# A nanobody against a PqqD family protein

The starting design was a 125-residue nanobody (VHH) modelled against a PqqD family protein from Bacteriovoracales, whose sequence here may represent a single domain. All structures and effects below were computed, not measured, with each effect resting on a model's assessment of the predicted interface.

Target: MKIDLNKDVVYFMDEETLVITDLNADAKAYRVSGSLAKFSYELFQGNSTFTKLSKKFKEDEVKQLKSFLKDLESLSILRLSESAD

Starting design: EVQLVESGGGLVEAGGSLRLSCVASGLPSSIDIMAWFRQVPGQEREFVSHISRDGSSKYYADSVKGRFTISRDNAKNAMYLQMNELKPDDTAVYYCAALWGLGGDYYDPRDYVFWGQGTQVTVSS

Predicted structure:
């Protein structure tokens, strides 16, 4: 699984919370908390893969990570693609 | 298009009970945590309780433990707060909220991304 952020999406860490802003939607912002915030930040940076980052998580939690990314795709924050890794 | 709608608030005498409901529409399916907060005019929002999607993790503020019970019905996209042994100090506007999160404590209202409009609870002596 690979992700591509849409070009007008910006993100940053506000303390322990990830803030994702869609500049095309009047700068609508989404906040993401907990371990999901750190996971998503590292994934968005592009320095690691979903598979590598998800190793720290339980099987049920990995399902939640995938569901979260699909929701962000539905919100037009990113696109998901198949990965051979 | 995400909407959280609270209901069940009202006026009740001390020692009485109320049941609050929060019905969600358009909520992203990966939202795990839903919560109740309350607010008295002139004060910041106060954490009351939160619950995970499968209901396995429930947490309560110390001031409501043993009196309030949170529950969730995912088939109806609803969350509930059963409030027993109500006290005048429980008087507030009660808000339903939701966030994306995993593996943390979720007592800070700043971490919540979706909010309802609130329902008034008034407890008279």
């Amino acid at each position: 699984m690979k992700i591509d952020l849409n070009k007008d999406v910006v993100y940053f860490m506000d303390e322990e919370t990830l803030v994702i802003t869609d500049l095309n939607a009047d700068a609508k912002a989404y906040r993401v908390s907990g371990s999901l915030a750190k996971f998503s930040y590292e994934l968005f940076q592009g320095n690691s893969t979903f598979t590598k980052l998800s190793k720290k998580f339980k099987e049920d939690e990995v399902k939640q990570l995938k569901s979260f990314l699909k929701d962000l795709e539905s919100l037009s924050i990113l696109r998901l693609s198949e990965s051979a890794d | 298009e995400v909407q959280l709608v609270e209901s069940g608030g009202g006026l009740v005498e001390a020692g009485g009970s109320l049941r609050l409901s929060c019905v969600a529409s358009g909520l992203p399916s990966s939202i795990d945590i839903m919560a109740w907060f309350r607010q008295v005019p002139g004060q910041e929002r106060e954490f009351v309780s939160h619950i995970s999607r499968d209901g396995s993790s429930k947490y309560y503020a110390d001031s409501v433990k043993g009196r309030f019970t949170i529950s969730r019905d995912n088939a109806k996209n609803a969350m509930y707060l059963q409030m027993n042994e109500l006290k005048p100090d429980d008087t507030a506007v009660y808000y339903c909220a939701a966030l994306w999160g995993l593996g943390g404590d979720y007592y800070d209202p700043r971490d919540y991304v979706f909010w309802g409009q609130g329902t008034q609870v008034t407890v008279s002596s």

Residues are numbered sequentially along each chain, without an antibody numbering scheme. The binder sat on the target through two loops. In CDR1, P28, S29 and S30 gathered around the target's helical D71, with both serines hydrogen bonding to it. In CDR3, W100 lay against target Y30, V32, F68 and L75, and L102 against target L36, F57 and E61. The backbones of these two binder residues paired with those of target S33 and S35, respectively. Binder Y106, R110, D111 and F114 added contacts along the target's strands.

Each mutant was made from the best design up to that point, called the working design, and compared with it.

## G103N/D111S

Prediction placed G103N/D111S above the working design. In CDR3, G103 had only grazed target S35, whereas asparagine hydrogen bonded to target E61. D111 had bonded to target T17 and rested on S33; serine exchanged these contacts for hydrogen bonds to S33. Neutral hydrogen-bonding groups may suit both sites, although the gain could not be assigned to either. Both mutations were kept.

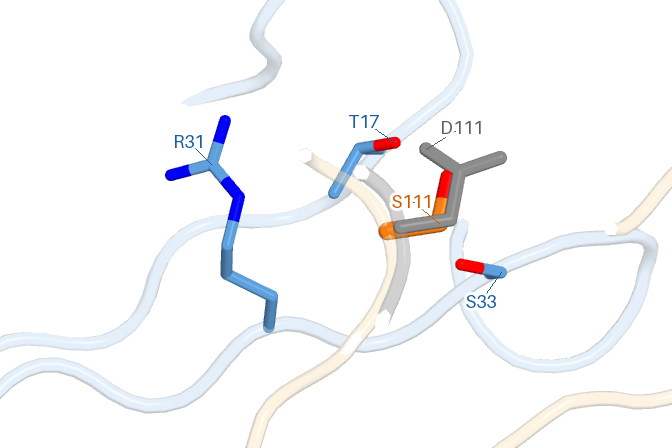
D111S near target T17, R31 and S33, with the old side chain in gray, the new one in orange and target residues in blue. The close-ups each come from a single predicted structure, whose polar contacts are dashed; the description keeps to bonds found in a majority of the models.

## I31D/L102F/S111T

Relative to the working design, I31D/L102F/S111T had a much lower predicted affinity. Binder I31 had made no lasting contact, L102 had packed against target F57 and E61, and S111 had bonded to target S33. The mutant could not be placed reliably, so any blame on the added charge or bulk remained conjecture. It was discarded.

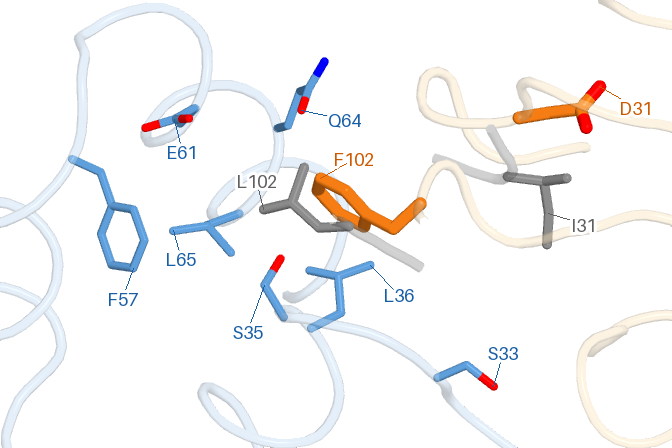
L102F and I31D with target S33, S35, L36, F57, E61, Q64 and L65.

## S29I/G101E

The S29I/G101E mutant was predicted to associate less readily than the working design. Isoleucine preserved the CDR1 backbone hydrogen bond to target D71. In CDR3, glutamate pressed on target S33, which glycine had only brushed, and binder L102 gained contact with target S35. These contacts did not explain the decline, and neither mutation was retained.

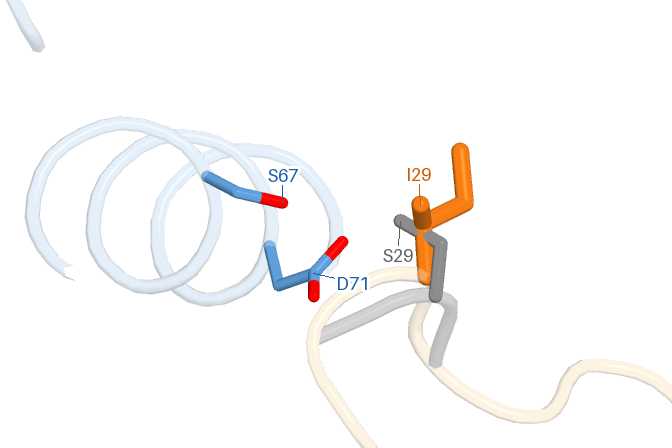
S29I beside target S67 and D71.

## P28S/N103M

For P28S/N103M, the modelled interface bound far worse, and no dependable pose emerged. Binder P28 had rested on target D71, and N103 had bonded to target E61. Serine lacks proline's rigidity and methionine cannot donate a side-chain hydrogen bond, so either could have contributed. The working design stood.

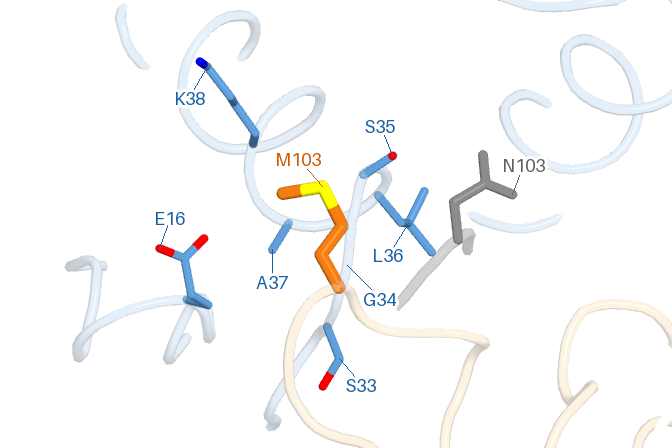
N103M, laid onto the earlier design's pose, with target E16 and S33 through K38.

## S30R

S30R sent predicted binding sharply downward. This CDR1 serine had nestled against target S67 and F68 while bonding to D71 through both backbone and side chain. Arginine might seem a natural partner for that aspartate, but the mutant had no reliable pose and was dropped. The site probably lacked room for a long side chain.

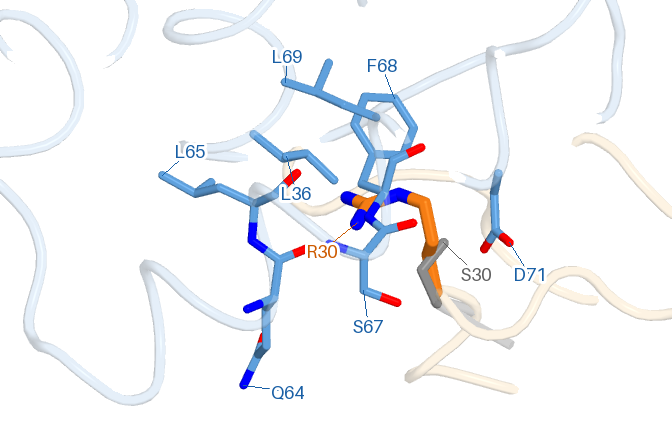
S30R, laid onto the earlier design's pose, among target L36, Q64, L65, S67, F68, L69 and D71.

## G104A

With G104A in place, predicted binding was stronger than for the working design. The CDR3 glycine had just reached target G34, whereas alanine packed against target S33. Binder L102 and N103 each gained a hydrogen bond to target S35, and W100 traded contact with target V32 for D71. The methyl group may have filled a small gap while steadying the loop. G104A was carried forward.

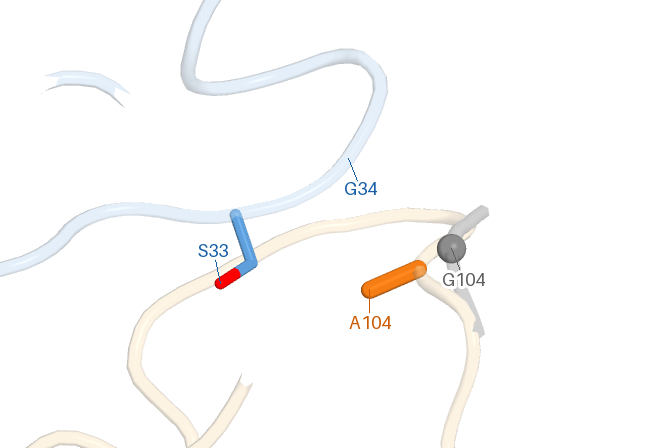
G104A next to target S33 and G34.

## P28S/S29N/G101S

P28S/S29N/G101S fell far below the working design in the prediction. Binder P28 had packed on target D71 and S29 had bonded to target S67 and D71, but their replacements only skimmed that helix. Serine at binder position 101 pressed on target S33, while L102 lost contact with target L36 and S111 lost its backbone bond to S33. Both loops thus appeared to loosen, with no single cause isolated. The mutant was set aside.

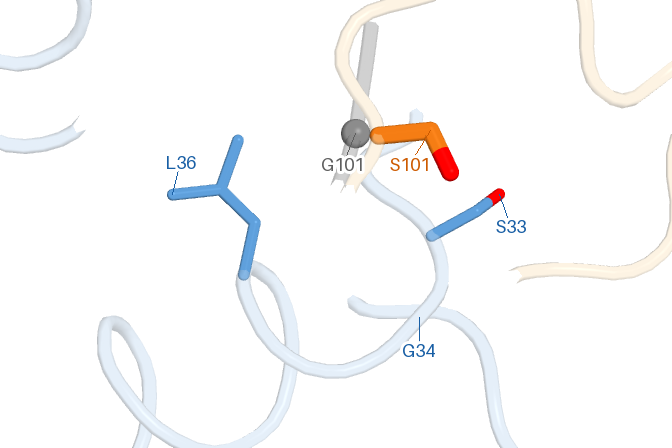
G101S near target S33, G34 and L36.

## V113A

V113A raised the predicted affinity. The CDR3 valine had lain against target Y30 and R31, and alanine only just touched R31. Elsewhere, the backbone of binder S30 gained a hydrogen bond to target Q64, and W100 lost contact with target D71. Trimming a branched side chain may have let the binder settle more comfortably against the strand. V113A joined the working design.

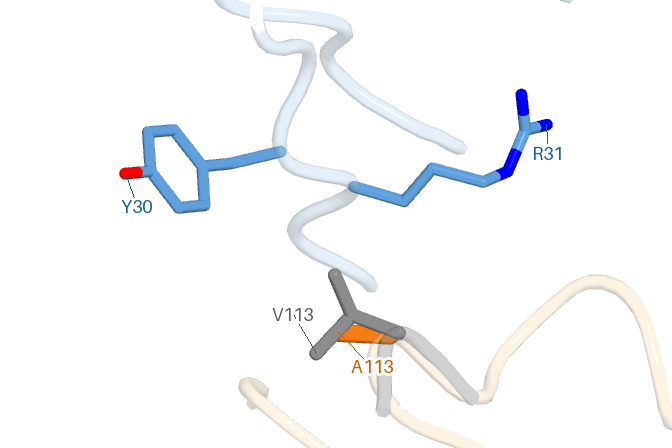
V113A opposite target Y30 and R31.

## S29A

The S29A mutant was expected to associate about as readily as the working design. Alanine gave up the serine's side-chain hydrogen bonds to target S67 and D71 but kept the backbone bond to D71. The exposed or weakly held hydroxyl implied by this result was evidently dispensable here. With no gain, serine stayed.

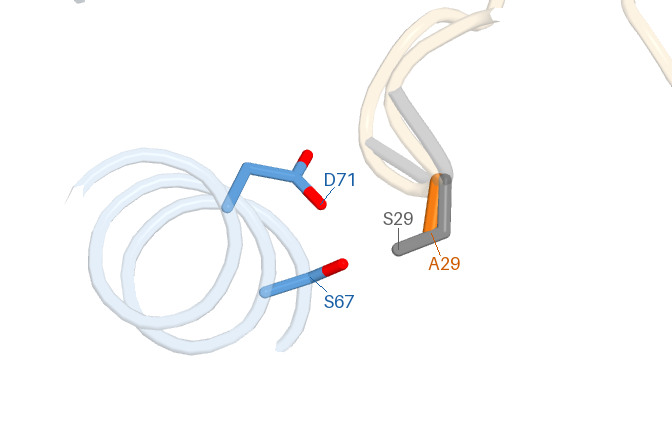
S29A beside target S67 and D71.

## P28T/N103Y/S111H

With P28T/N103Y/S111H, the computed interface bound much worse. Threonine lost proline's contact with target D71. Tyrosine packed on target S35 and E61, still bonding to E61 but no longer to S35, and histidine kept the backbone bond to target S33 while leaning on it. Binder E1 formed a salt bridge with target K28, and L27 reached target S74 and L75, but binder S29, S30 and L102 each lost a backbone hydrogen bond. This suggested a shifted, poorer fit, and the mutations were not kept.

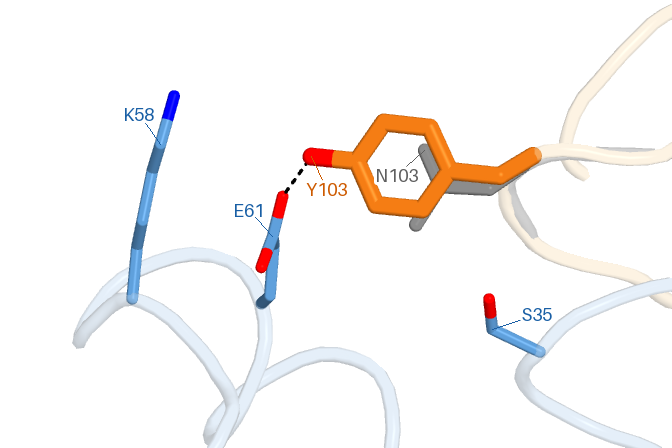
N103Y with target S35, K58 and E61.

## L102K/F114D

Predicted binding dropped steeply with L102K/F114D, which yielded no trustworthy pose. In CDR3, L102 had packed against target L36, F57 and E61, and F114 against target Y30. Placing charges on two largely nonpolar contacts was plausibly costly, though their shares could not be separated. The working design was unchanged.

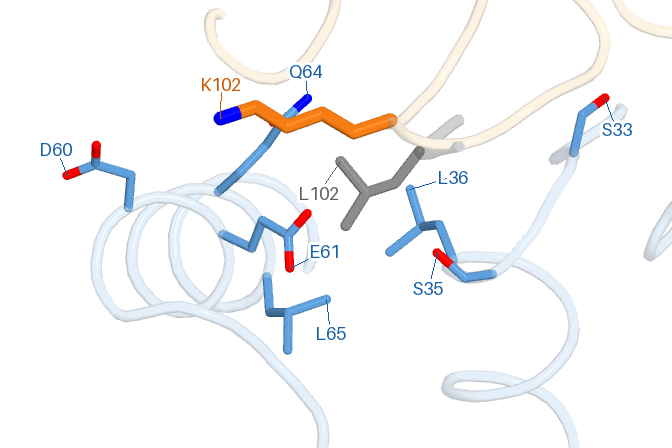
L102K, laid onto the earlier design's pose, among target S33, S35, L36, D60, E61, Q64 and L65.

## P28Y/S57N/F114W

Binding was predicted to be stronger with P28Y/S57N/F114W. Proline had touched only target D71, whereas tyrosine spanned target Y30, D71 and L75. Tryptophan at binder position 114 lost the contact with target Y30, and position 57, in CDR2, made no steady contact before or after. Binder W100 regained target V32, while S29 lost its side-chain bonds and S30 its bond to target Q64. The tyrosine ring, bridging strand and helix, was the likeliest contributor, but it was not tested alone. All three mutations were carried forward.

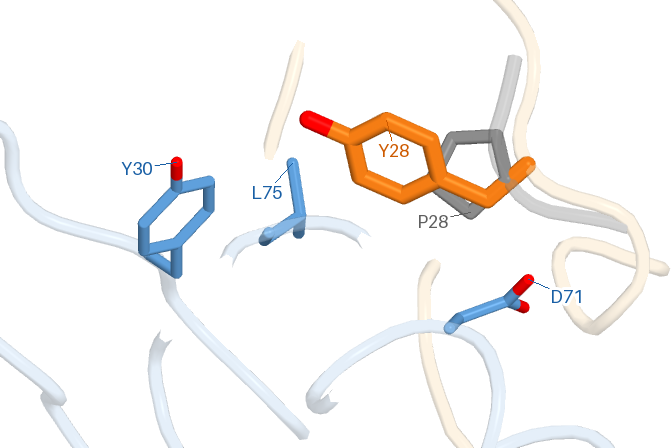
P28Y with target Y30, D71 and L75.

## S30Q

The model put S30Q far below the working design. Glutamine packed on target Q64 and F68 but lost both of the serine's hydrogen bonds to target D71. Binder Y28 also left target Y30. New links from binder E1 to target K28 and from S29 to target D71 did not compensate. As with arginine, the longer side chain seemed unable to occupy the serine's niche, and it was rejected.

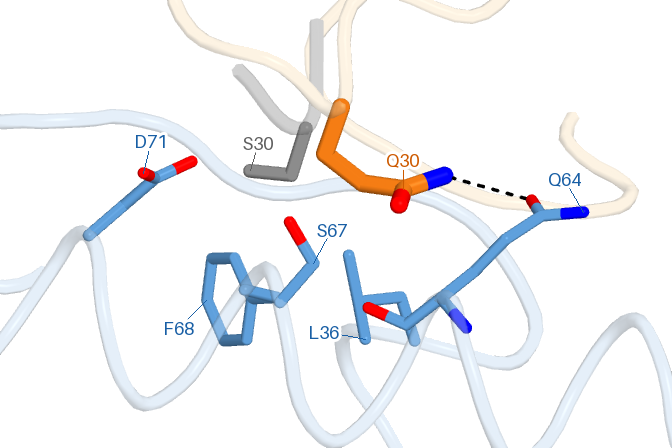
S30Q among target L36, Q64, S67, F68 and D71.

## S29G/L102R

S29G/L102R greatly lowered the expected affinity and left the pose uncertain. Binder S29 had supplied a backbone bond to target D71, while L102 had paired with the backbone of target S33 and S35 and packed against L36, F57 and E61. Either added flexibility in CDR1 or a partly buried charge in CDR3 might have been responsible. Neither mutation was kept.

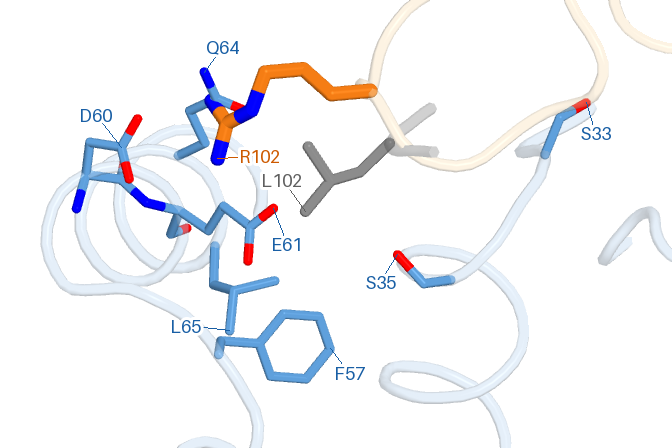
L102R, laid onto the earlier design's pose, among target S33, S35, F57, D60, E61, Q64 and L65.

## Y28R/L102M/N103Q

The Y28R/L102M/N103Q mutant was predicted to associate far less readily. Arginine kept contact with target D71 and L75 and bonded to S74, but lost Y30. Methionine retained leucine's contacts and added target Q64 and L65, while glutamine preserved the bonds to target S35 and E61. Binder S29 exchanged its backbone bond to target D71 for a side-chain bond to S67. The CDR1 losses may have mattered, but the contacts did not clearly account for so large a fall. The mutant was discarded.

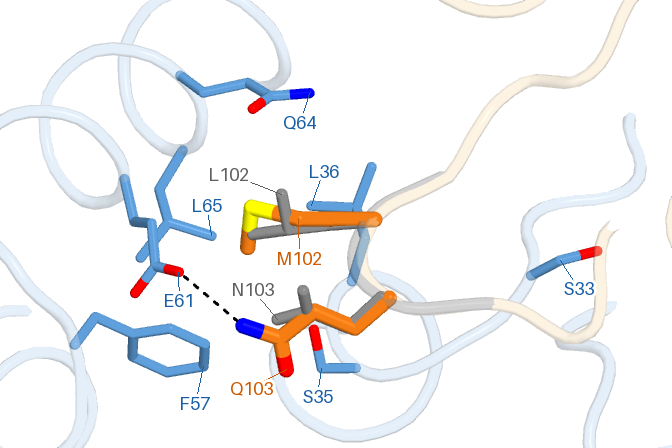
L102M and N103Q with target S33, S35, L36, F57, E61, Q64 and L65.

## S29G

On its own, S29G made the modelled interface bind far worse. Glycine kept the backbone bond to target D71 and added one to S67, so lost contacts were not the explanation. Since alanine had been tolerated in an earlier working design, a side-chain carbon that restrains CDR1 may be what this position needs. The result also meant that the decline of S29G/L102R could not be pinned on arginine. Serine remained.

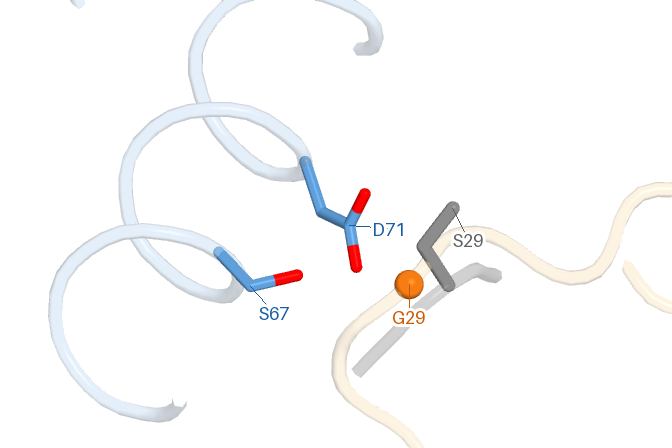
S29G beside target S67 and D71.

## What the target favors

The best design was P28Y/S57N/G103N/G104A/D111S/V113A/F114W. Its interface was confidently modelled, and its predicted binding was far better than that of the starting design.

Final design: EVQLVESGGGLVEAGGSLRLSCVASGLYSSIDIMAWFRQVPGQEREFVSHISRDGSNKYYADSVKGRFTISRDNAKNAMYLQMNELKPDDTAVYYCAALWGLNADYYDPRSYAWWGQGTQVTVSS

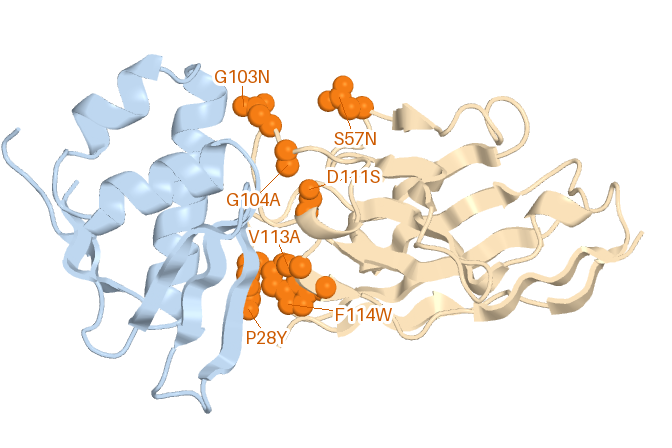
The final complex, with the target in pale blue, the binder in pale orange and side chains that differ from the start as orange spheres.

The predictions favored a CDR1 fitted closely to the helix around target D71. Binder position 30 called for a small hydrogen-bonding serine, and position 29 accepted serine or alanine. At position 28, the best design used an aromatic ring to reach target Y30 and L75.

In CDR3, the favored arrangement paired the binder's backbone with target S33 and S35. W100, which was never varied, covered target Y30, V32, F68 and L72, and L102 lay against target L36, F57 and E61. Binder N103 offered a compact amide to target S35 and E61, S111 bonded to target S33, and R110 formed a salt bridge with target E15. Alanine suited binder positions 104 and 113, each supported by a single mutation.

The predictions argued most directly against long side chains at binder position 30 and glycine at 29. Every replacement of L102 or N103 also fared poorly, though always in company with other mutations. Extra contacts offered no assurance of stronger predicted binding, and at several positions a small side chain that fitted was the better choice.